The target was a zinc uptake regulation protein from Chitinibacteraceae, with this sequence: MNTEQFLDYAAERCREHGTRLTPIRRQVLQRVADQPGYCKAYDLLEQLRPEIASLTPPTIYRALEFLETEGLVHRLDVVNGYVACQQHDHGAQTLFLICPCCGKVAEARSEDSGYFFRKLLADNGFGEAPPHLEVKALCGACQKQGGSCAAEHSHMHPHHS

The starting binder was a nanobody of 116 residues: QVQLVESGGGLVQPRGSLRLSCAASGFTSNYDLLSWYRQAPGKEREMVSTIFFGEGGINYSDSVKGRFTISRDNAKNTVYLHMNSLKPEDTAVYYCNAYNRLSDPWGQGTQVTVSS

Co-folded model of the target and the binder:
Amino acid sequence: MNTEQFLDYAAERCREHGTRLTPIRRQVLQRVADQPGYCKAYDLLEQLRPEIASLTPPTIYRALEFLETEGLVHRLDVVNGYVACQQHDHGAQTLFLICPCCGKVAEARSEDSGYFFRKLLADNGFGEAPPHLEVKALCGACQKQGGSCAAEHSHMHPHHS
Amino acid sequence: QVQLVESGGGLVQPRGSLRLSCAASGFTSNYDLLSWYRQAPGKEREMVSTIFFGEGGINYSDSVKGRFTISRDNAKNTVYLHMNSLKPEDTAVYYCNAYNRLSDPWGQGTQVTVSS
Repeated sequence: MNTEQFLDYAAERCREHGTRLTPIRRQVLQRVADQPGYCKAYDLLEQLRPEIASLTPPTIYRALEFLETEGLVHRLDVVNGYVACQQHDHGAQTLFLICPCCGKVAEARSEDSGYFFRKLLADNGFGEAPPHLEVKALCGACQKQGGSCAAEHSHMHPHHS
Repeated sequence: QVQLVESGGGLVQPRGSLRLSCAASGFTSNYDLLSWYRQAPGKEREMVSTIFFGEGGINYSDSVKGRFTISRDNAKNTVYLHMNSLKPEDTAVYYCNAYNRLSDPWGQGTQVTVSS
């Protein structure tokens, strides 16, 4: 699904839920969906401030919270970043696979993994798995370039501001 | 919810300097950011500077860039706004504001007046 198709889907999803994909919410979603990896709230602020007069940091965070509640964006706690969620649901466990070397993010879904993690948690006396899991693992390209990469080599991420 | 108290405002001459403080009572690292805003008479409140706690970044409005510096003292739960090269246009009530998913508390404000 390209970004334009995703934005049209998102607008319809919001309408079906009795909410609205406002112009600001749409612009934030577009920038998140256009990122090749994950993005940060302060990068979104810098990118959108020239286009949206009087944009404030809380406005960005409120838009991201709305998009997360609608299932359109996921917060990646391990990197304090955000990605678009193009796959919605339906009983499968979602895994976000994050390369610590280049910052690539892949979304994977599996019903078998959902069963596996529920069993592991129960066998160790833990409650239910969260709806999304985050896994740091080297992508194939980074494996071929040397095998290991420290998280502080996050060349995709360090931006100024 | 945290309580925010601004201080350090006052009357200052042009090209002078002033340091504002935003002290947090009960403040925790649960907040995503803290911002300084200002509001001049008859104008809308505008963002001046923001410090992003978890992401690690600092942002300044174009009108204060190069003149103002935001900084944080974790030991004192205090954020500072160092204002240099002050101009009459900087005259306003300055507010600090913190934000997370649950709340966005505001301080009461502190007056800064730059004589013309």

Let's begin with the site. Target helices supplied A41, Y42, L45, E46 and R49, along with P57, P58, Y61, R62, E65, E68 and T69. Strands added R75 and N80, and loops added K40 and T56. Numbering runs sequentially along each chain, so the nanobody does not follow an antibody scheme.

Every structure and effect on binding that I describe came from a prediction model, and none from a laboratory test. In each trial, a script edited the best design so far, which I'll call the baseline.

## Trial 1: positions 55 and 101

The first trial evaluated E to W at position 55, in CDR2, with R to H at position 101, in CDR3. This binder was predicted to bind more weakly than the starting design, which remained the baseline. Neither could be placed reliably on the target, so contacts offered no explanation.

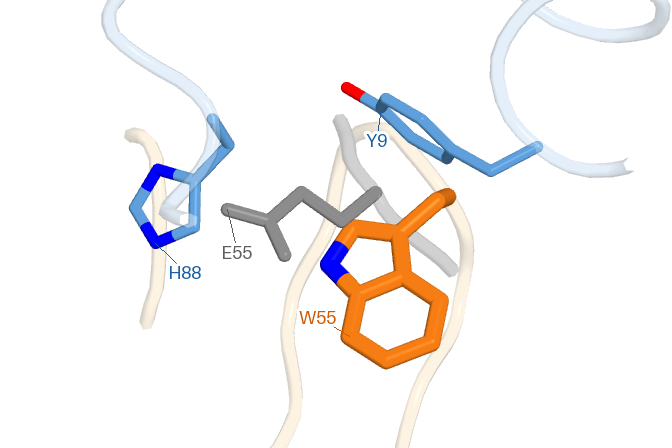
E to W at position 55 near target Y9 and H88, with the old binder laid onto the new pose, the old side chain gray, the new one orange and target residues blue. These views use one predicted model apiece and draw its polar contacts as dashes; the discussion ignores those that don't recur across predictions.

## Trial 2: positions 58 and 102

When I to F at position 58 and L to D at position 102 were modeled, the complex was stabilized, and both edits were carried forward. Neither F58 in CDR2 nor D102 in CDR3 touched the target consistently, leaving the source of the gain unclear.

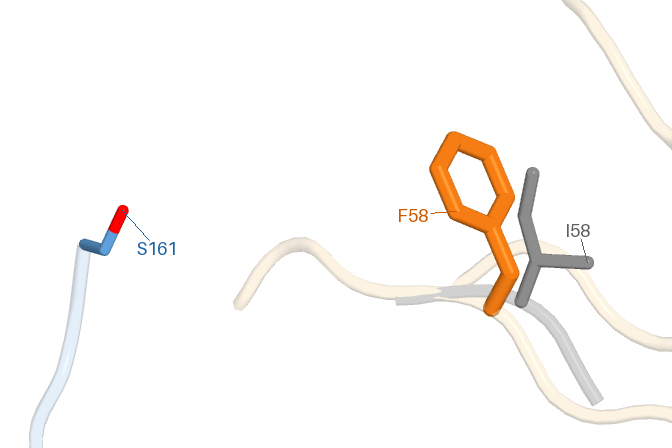
I to F at position 58, with target S161.

## Trial 3: positions 58 and 104

Against the baseline, the variant with F to L at position 58 and D to E at position 104 won on predicted affinity, and both edits stayed. Position 58 still made no lasting contact. In CDR3, E104 preserved the salt bridge to target R62 and also rested against P58. Glutamate's extra reach may have helped, though the edits were not separated.

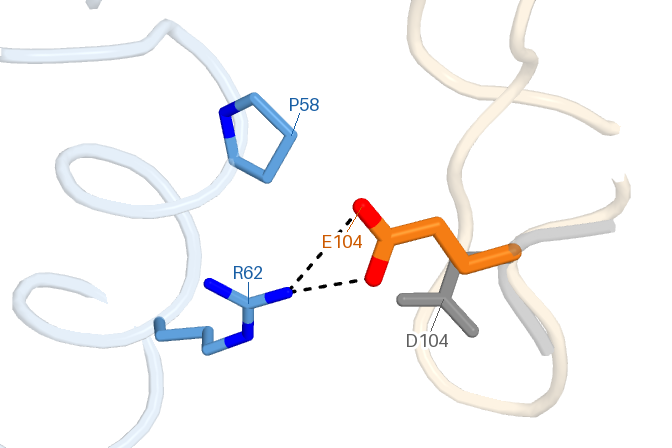
D to E at position 104, with target P58 and R62.

## Trial 4: positions 33 and 35

A CDR1 variant, L to M at position 33 with S to V at position 35, was set against the baseline, and its predicted binding was inferior. M33 kept target Y61 but traded P57 for P58, while V35 pressed against P57, which serine had only grazed. Binder D32 also gained a salt bridge to target R75. So the added contacts did not explain the result.

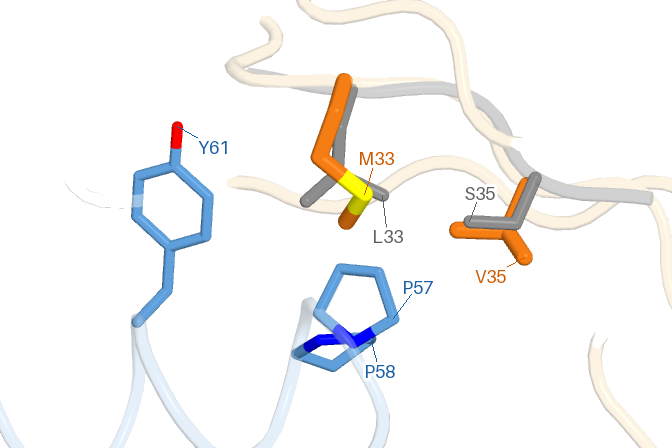
L to M at position 33 and S to V at position 35, with target P57, P58 and Y61.

## Trial 5: positions 32 and 104

Next came D to Y at position 32, in CDR1, with E to D at position 104. This binder was predicted to bind more weakly than the baseline. Tyrosine maintained contact with target Y61 and removed a negative charge near E65. D104 still paired with target R62 but no longer reached P58. Either edit could have been responsible.

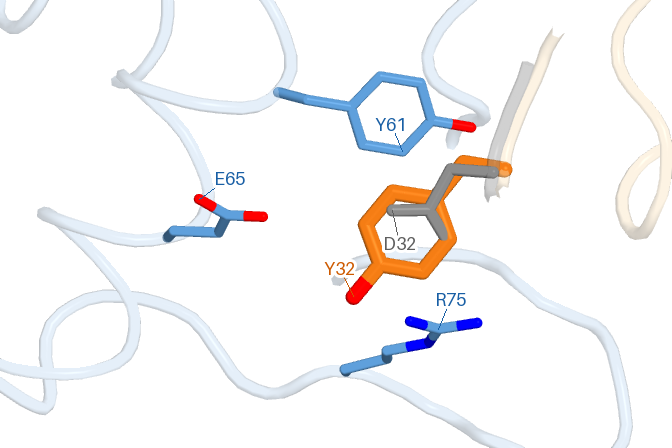
D to Y at position 32, with target Y61, E65 and R75.

## Trial 6: positions 33 and 99

When L to E at position 33 and Y to N at position 99 were modeled, the complex was greatly destabilized, and no reliable pose remained. L33 had lain against target P57 and Y61. Y99, in CDR3, had covered target P58, Y61 and R62 and hydrogen-bonded to E65. A charge and a small amide were probably poor partners for those proline and tyrosine rings, although I can't divide the blame.

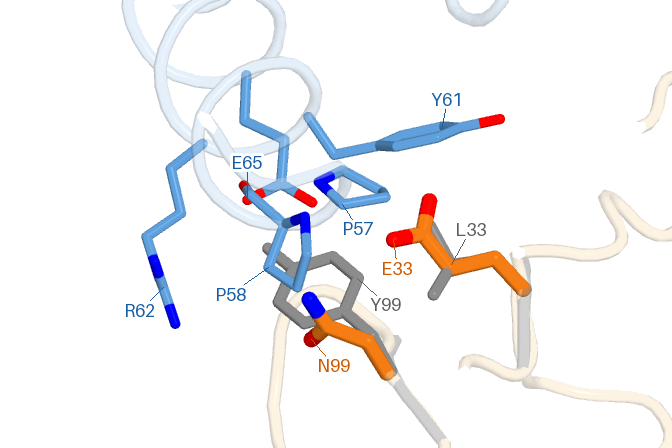
Y to N at position 99 and L to E at position 33, laid onto the earlier design's pose, with target P57, P58, Y61, R62 and E65.

## Trial 7: position 53

Against the baseline, F to V at position 53 won on predicted affinity by a wide margin and was carried forward. Yet neither side chain at this CDR2 position held a steady contact with the target.

The changes lay elsewhere. Binder D32 gained a salt bridge to target R75, while binder E55, N59 and Y60 lost, respectively, packing with target Y42, packing with L45 and a backbone hydrogen bond to R49. My inference is that the smaller, branched valine let the loop settle differently.

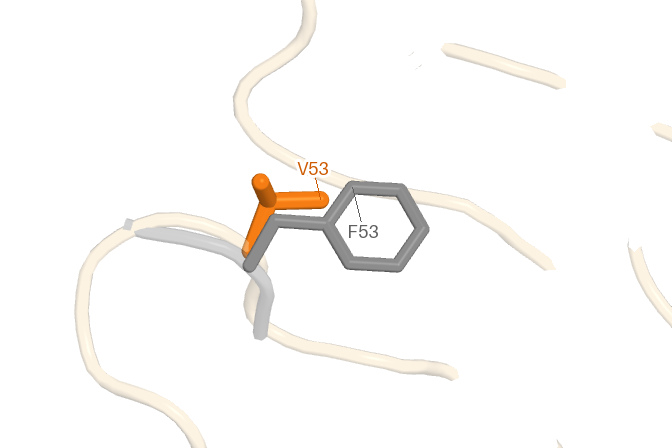
F to V at position 53, with no target residue near enough to draw.

## Trial 8: positions 32 and 57

The variant with D to Y at position 32 and G to K at position 57 was set against the new baseline, and its predicted binding was about the same. It was not kept.

Y32 stayed against target Y61, shedding both the repulsion from E65 and the bridge to R75. In CDR2, K57 reached target Y42, where glycine had made no regular contact. Binder E55 shifted from target A41 to lean on Y42, and binder N59 lost its hydrogen bond to E46. Gains and losses may have canceled.

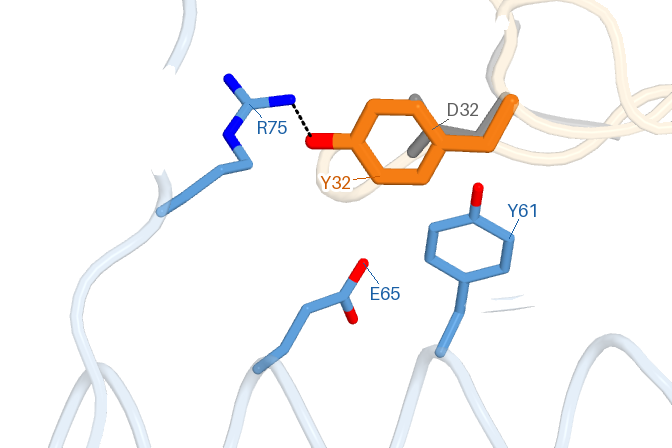
D to Y at position 32, beside target Y61, E65 and R75.

## Trial 9: positions 32 and 50

This trial evaluated D to Y at position 32 with T to A at position 50. The binder was predicted to bind far more weakly than the baseline.

Y32 lost the bridge to target R75 and only brushed Y61, while A50 in CDR2 still met P57, as threonine had. Binder Y31 picked up target R75 and N80, and binder M47 replaced Y99 against target P58. Binder N59 lost its hydrogen bonds to E46 and R49. Together, these changes suggested a less favorable seating.

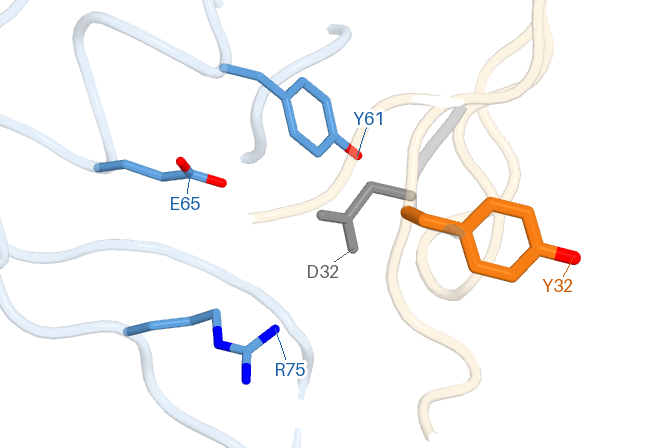
D to Y at position 32, near target Y61, E65 and R75.

## Trial 10: position 55

When E to T at position 55 was modeled, the complex was strongly destabilized. Glutamate had rested against target K40 and A41 and hydrogen-bonded to the backbone of A41 and Y42. Threonine kept only K40, although binder N59 gained contact with target L45. A carboxylate is a good partner for backbone amides, and threonine was probably too short to stand in for it.

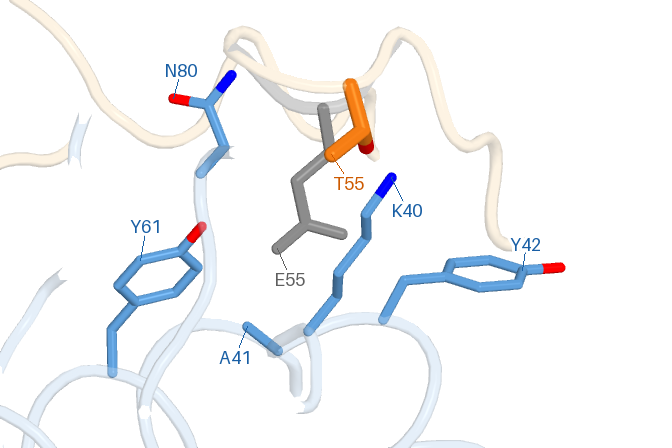
E to T at position 55, with target K40, A41, Y42, Y61 and N80.

## Trial 11: position 32

Against the baseline, D to Y at position 32, now alone, lost on predicted affinity. Tyrosine gave up the bridge to target R75 and scarcely met Y61. Binder Y31 gained contacts with target Y61, R75 and N80, but binder N59 lost its bond to E46.

Apparently, aspartate's salt bridge outweighed its repulsion from E65. Looking back, this also suggested that K57 had compensated in trial 8, and that A50 had deepened the loss in trial 9.

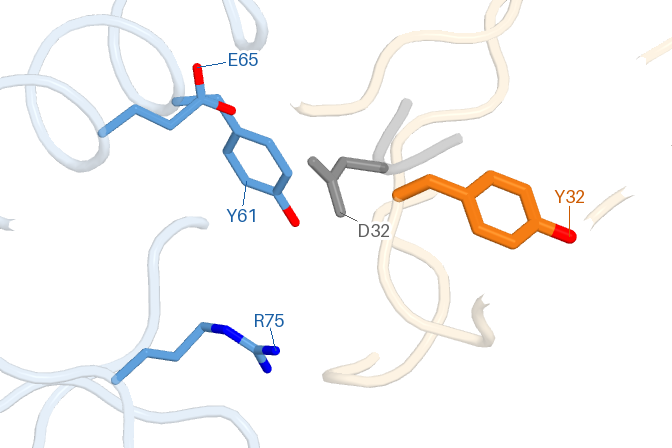
D to Y at position 32, shown with target Y61, E65 and R75.

## Trial 12: positions 33 and 58

The variant with L to Q at position 33 and L to W at position 58 was set against the baseline, and its predicted binding was far inferior. It had no dependable placement. L33 had nestled against target P57, P58 and Y61, and the backbone of L58 had hydrogen-bonded to Y42. Glutamine's polarity, tryptophan's bulk or both may have upset that fit.

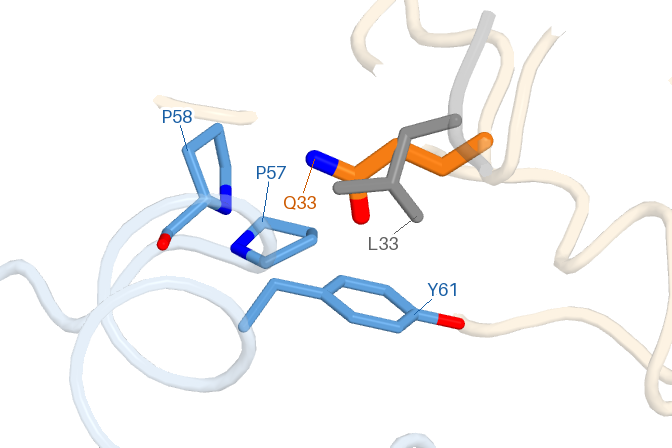
L to Q at position 33, with target P57, P58 and Y61.

## Trial 13: positions 52 and 54

Here the edits were F to L at position 52 and G to L at position 54, both in CDR2. This binder was predicted to bind much more weakly than the baseline.

F52 had spanned target A41, Y42, L45, P57 and Y61, whereas leucine reached only Y42 and P57. Position 54 exchanged its backbone hydrogen bond to target N80 for simple packing. Binder M47 and E55 gained packing, but N59 let go of target E46 and R49. Losing either the broad ring or glycine's flexibility could have been costly.

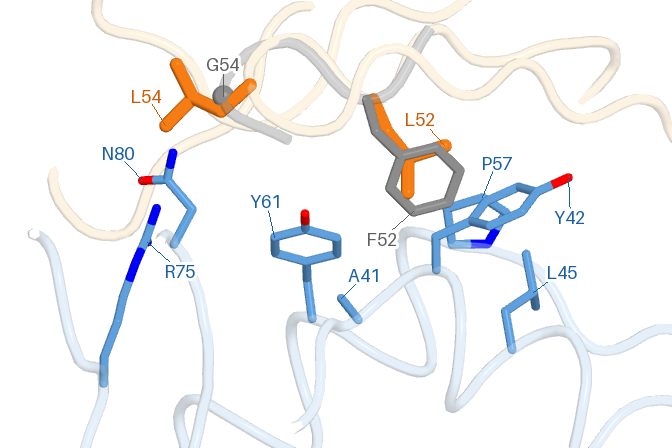
F to L at position 52 and G to L at position 54, with target A41, Y42, L45, P57, Y61, R75 and N80.

## Trial 14: position 33

When L to I at position 33 was modeled, the complex was destabilized. Isoleucine touched the same target residues, P57, P58 and Y61, and binder E55 even added a backbone hydrogen bond to K40. The contacts did not account for the loss. Perhaps branching closer to the backbone fitted this surface less well.

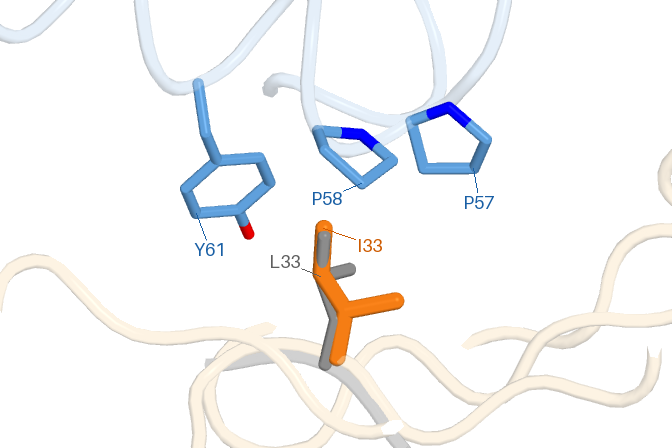
L to I at position 33, with target P57, P58 and Y61.

## Trial 15: positions 32 and 104

Against the baseline, the variant with D to L at position 32 and E to D at position 104 lost heavily on predicted affinity. L32 retained target Y61 but could not pair with R75, and D104 hardly reached R62. Binder Y99 lost its packing with target E65, while binder N59 and Y60 regained their contacts with L45 and R49. Giving up the salt bridges to these arginines together was a plausible cause.

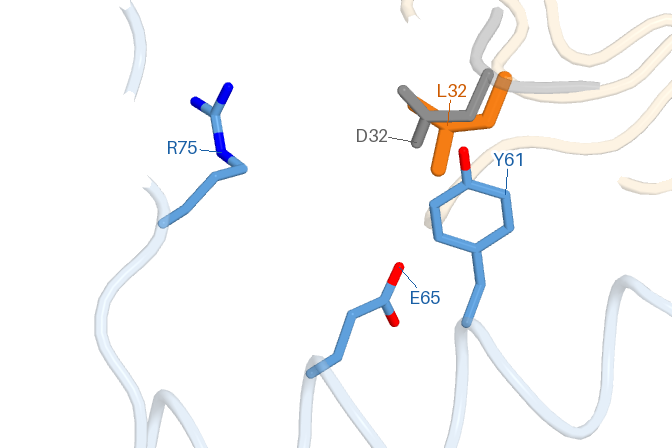
D to L at position 32, with target Y61, E65 and R75.

## Trial 16: position 101

The variant with R to T at position 101 was set against the baseline, and its predicted binding was inferior. Arginine had lain along target E65, hydrogen-bonded to its backbone and formed a salt bridge with E68. Threonine retained only the packing, and binder Y99 stopped resting against E65. This acidic patch seemed to prefer a long, positive side chain.

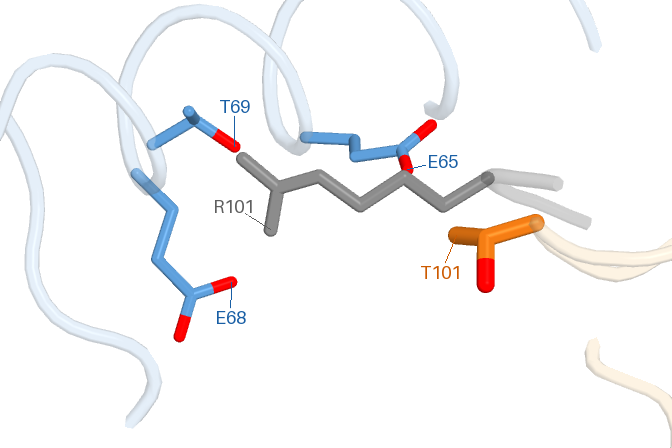
R to T at position 101, with target E65, E68 and T69.

## Trial 17: position 55

This trial evaluated E to H at position 55. The binder was predicted to bind more weakly than the baseline. Histidine touched target K40, Y42 and H159 but lacked glutamate's hydrogen bonds to the backbone of A41 and Y42. Binder N59 also lost target E46, and Y99 lost P58. As with threonine, packing apparently could not replace those bonds.

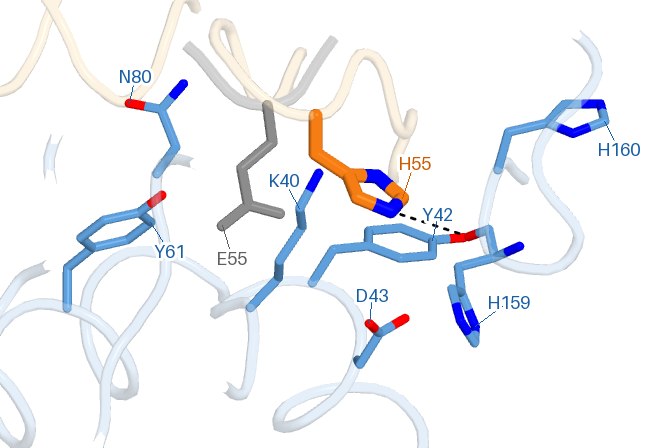
E to H at position 55, with target K40, Y42, D43, Y61, N80, H159 and H160.

## Trial 18: positions 32 and 103

When D to Y at position 32 and S to D at position 103 were modeled, the complex was destabilized. Y32 again forfeited the bridge to target R75 and only skimmed Y61, while binder Y31 met target Y61, R75 and N80. Position 103, in CDR3, had no persistent contact before or after, and its edit brought no evident rescue.

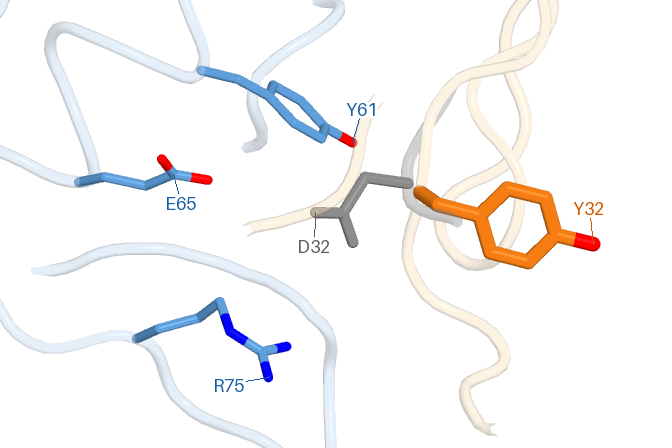
D to Y at position 32, alongside target Y61, E65 and R75.

## What the predictions favored

The best design was the one from trial 7: QVQLVESGGGLVQPRGSLRLSCAASGFTSNYDLLSWYRQAPGKEREMVSTIFVGEGGLNYSDSVKGRFTISRDNAKNTVYLHMNSLKPEDTAVYYCNAYNRDSEPWGQGTQVTVSS

Relative to the start, it carried F to V at position 53, I to L at position 58, L to D at position 102 and D to E at position 104. Its predicted binding was far better, though the modeled interface was only moderately confident.

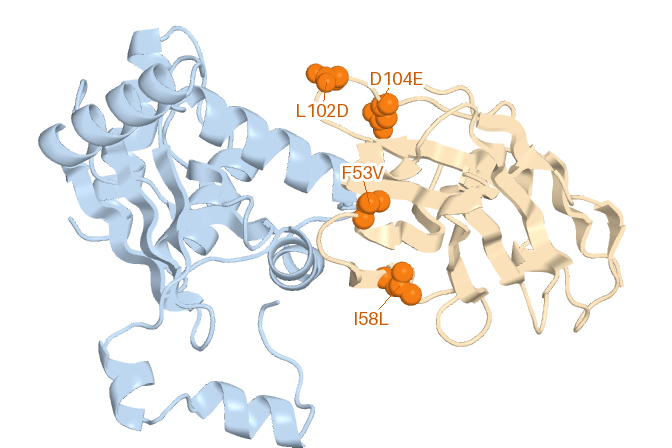
The whole final complex, with the target pale blue, the binder pale orange and side chains that differ from the start as orange spheres.

So what did this target want? At the center, the predictions favored nonpolar and aromatic side chains, binder L33, F52 and Y99, over the patch formed by target P57, P58 and Y61, with binder T50 alongside. Around them, they favored matched charges: binder D32 with target R75, R101 with E68, and E104 with R62.

In CDR2, they favored a glutamate at position 55 that could reach the target backbone, supported by hydrogen bonds from N59 and the backbones of G54 and L58. They also preferred valine to phenylalanine at position 53, even without a steady contact.

The edits to avoid, on these predictions, were those that replaced E55, shortened R101, traded away the salt bridge at position 32 or reshaped L33. Paired edits that made the center more polar or removed its aromatic rings also fared very poorly.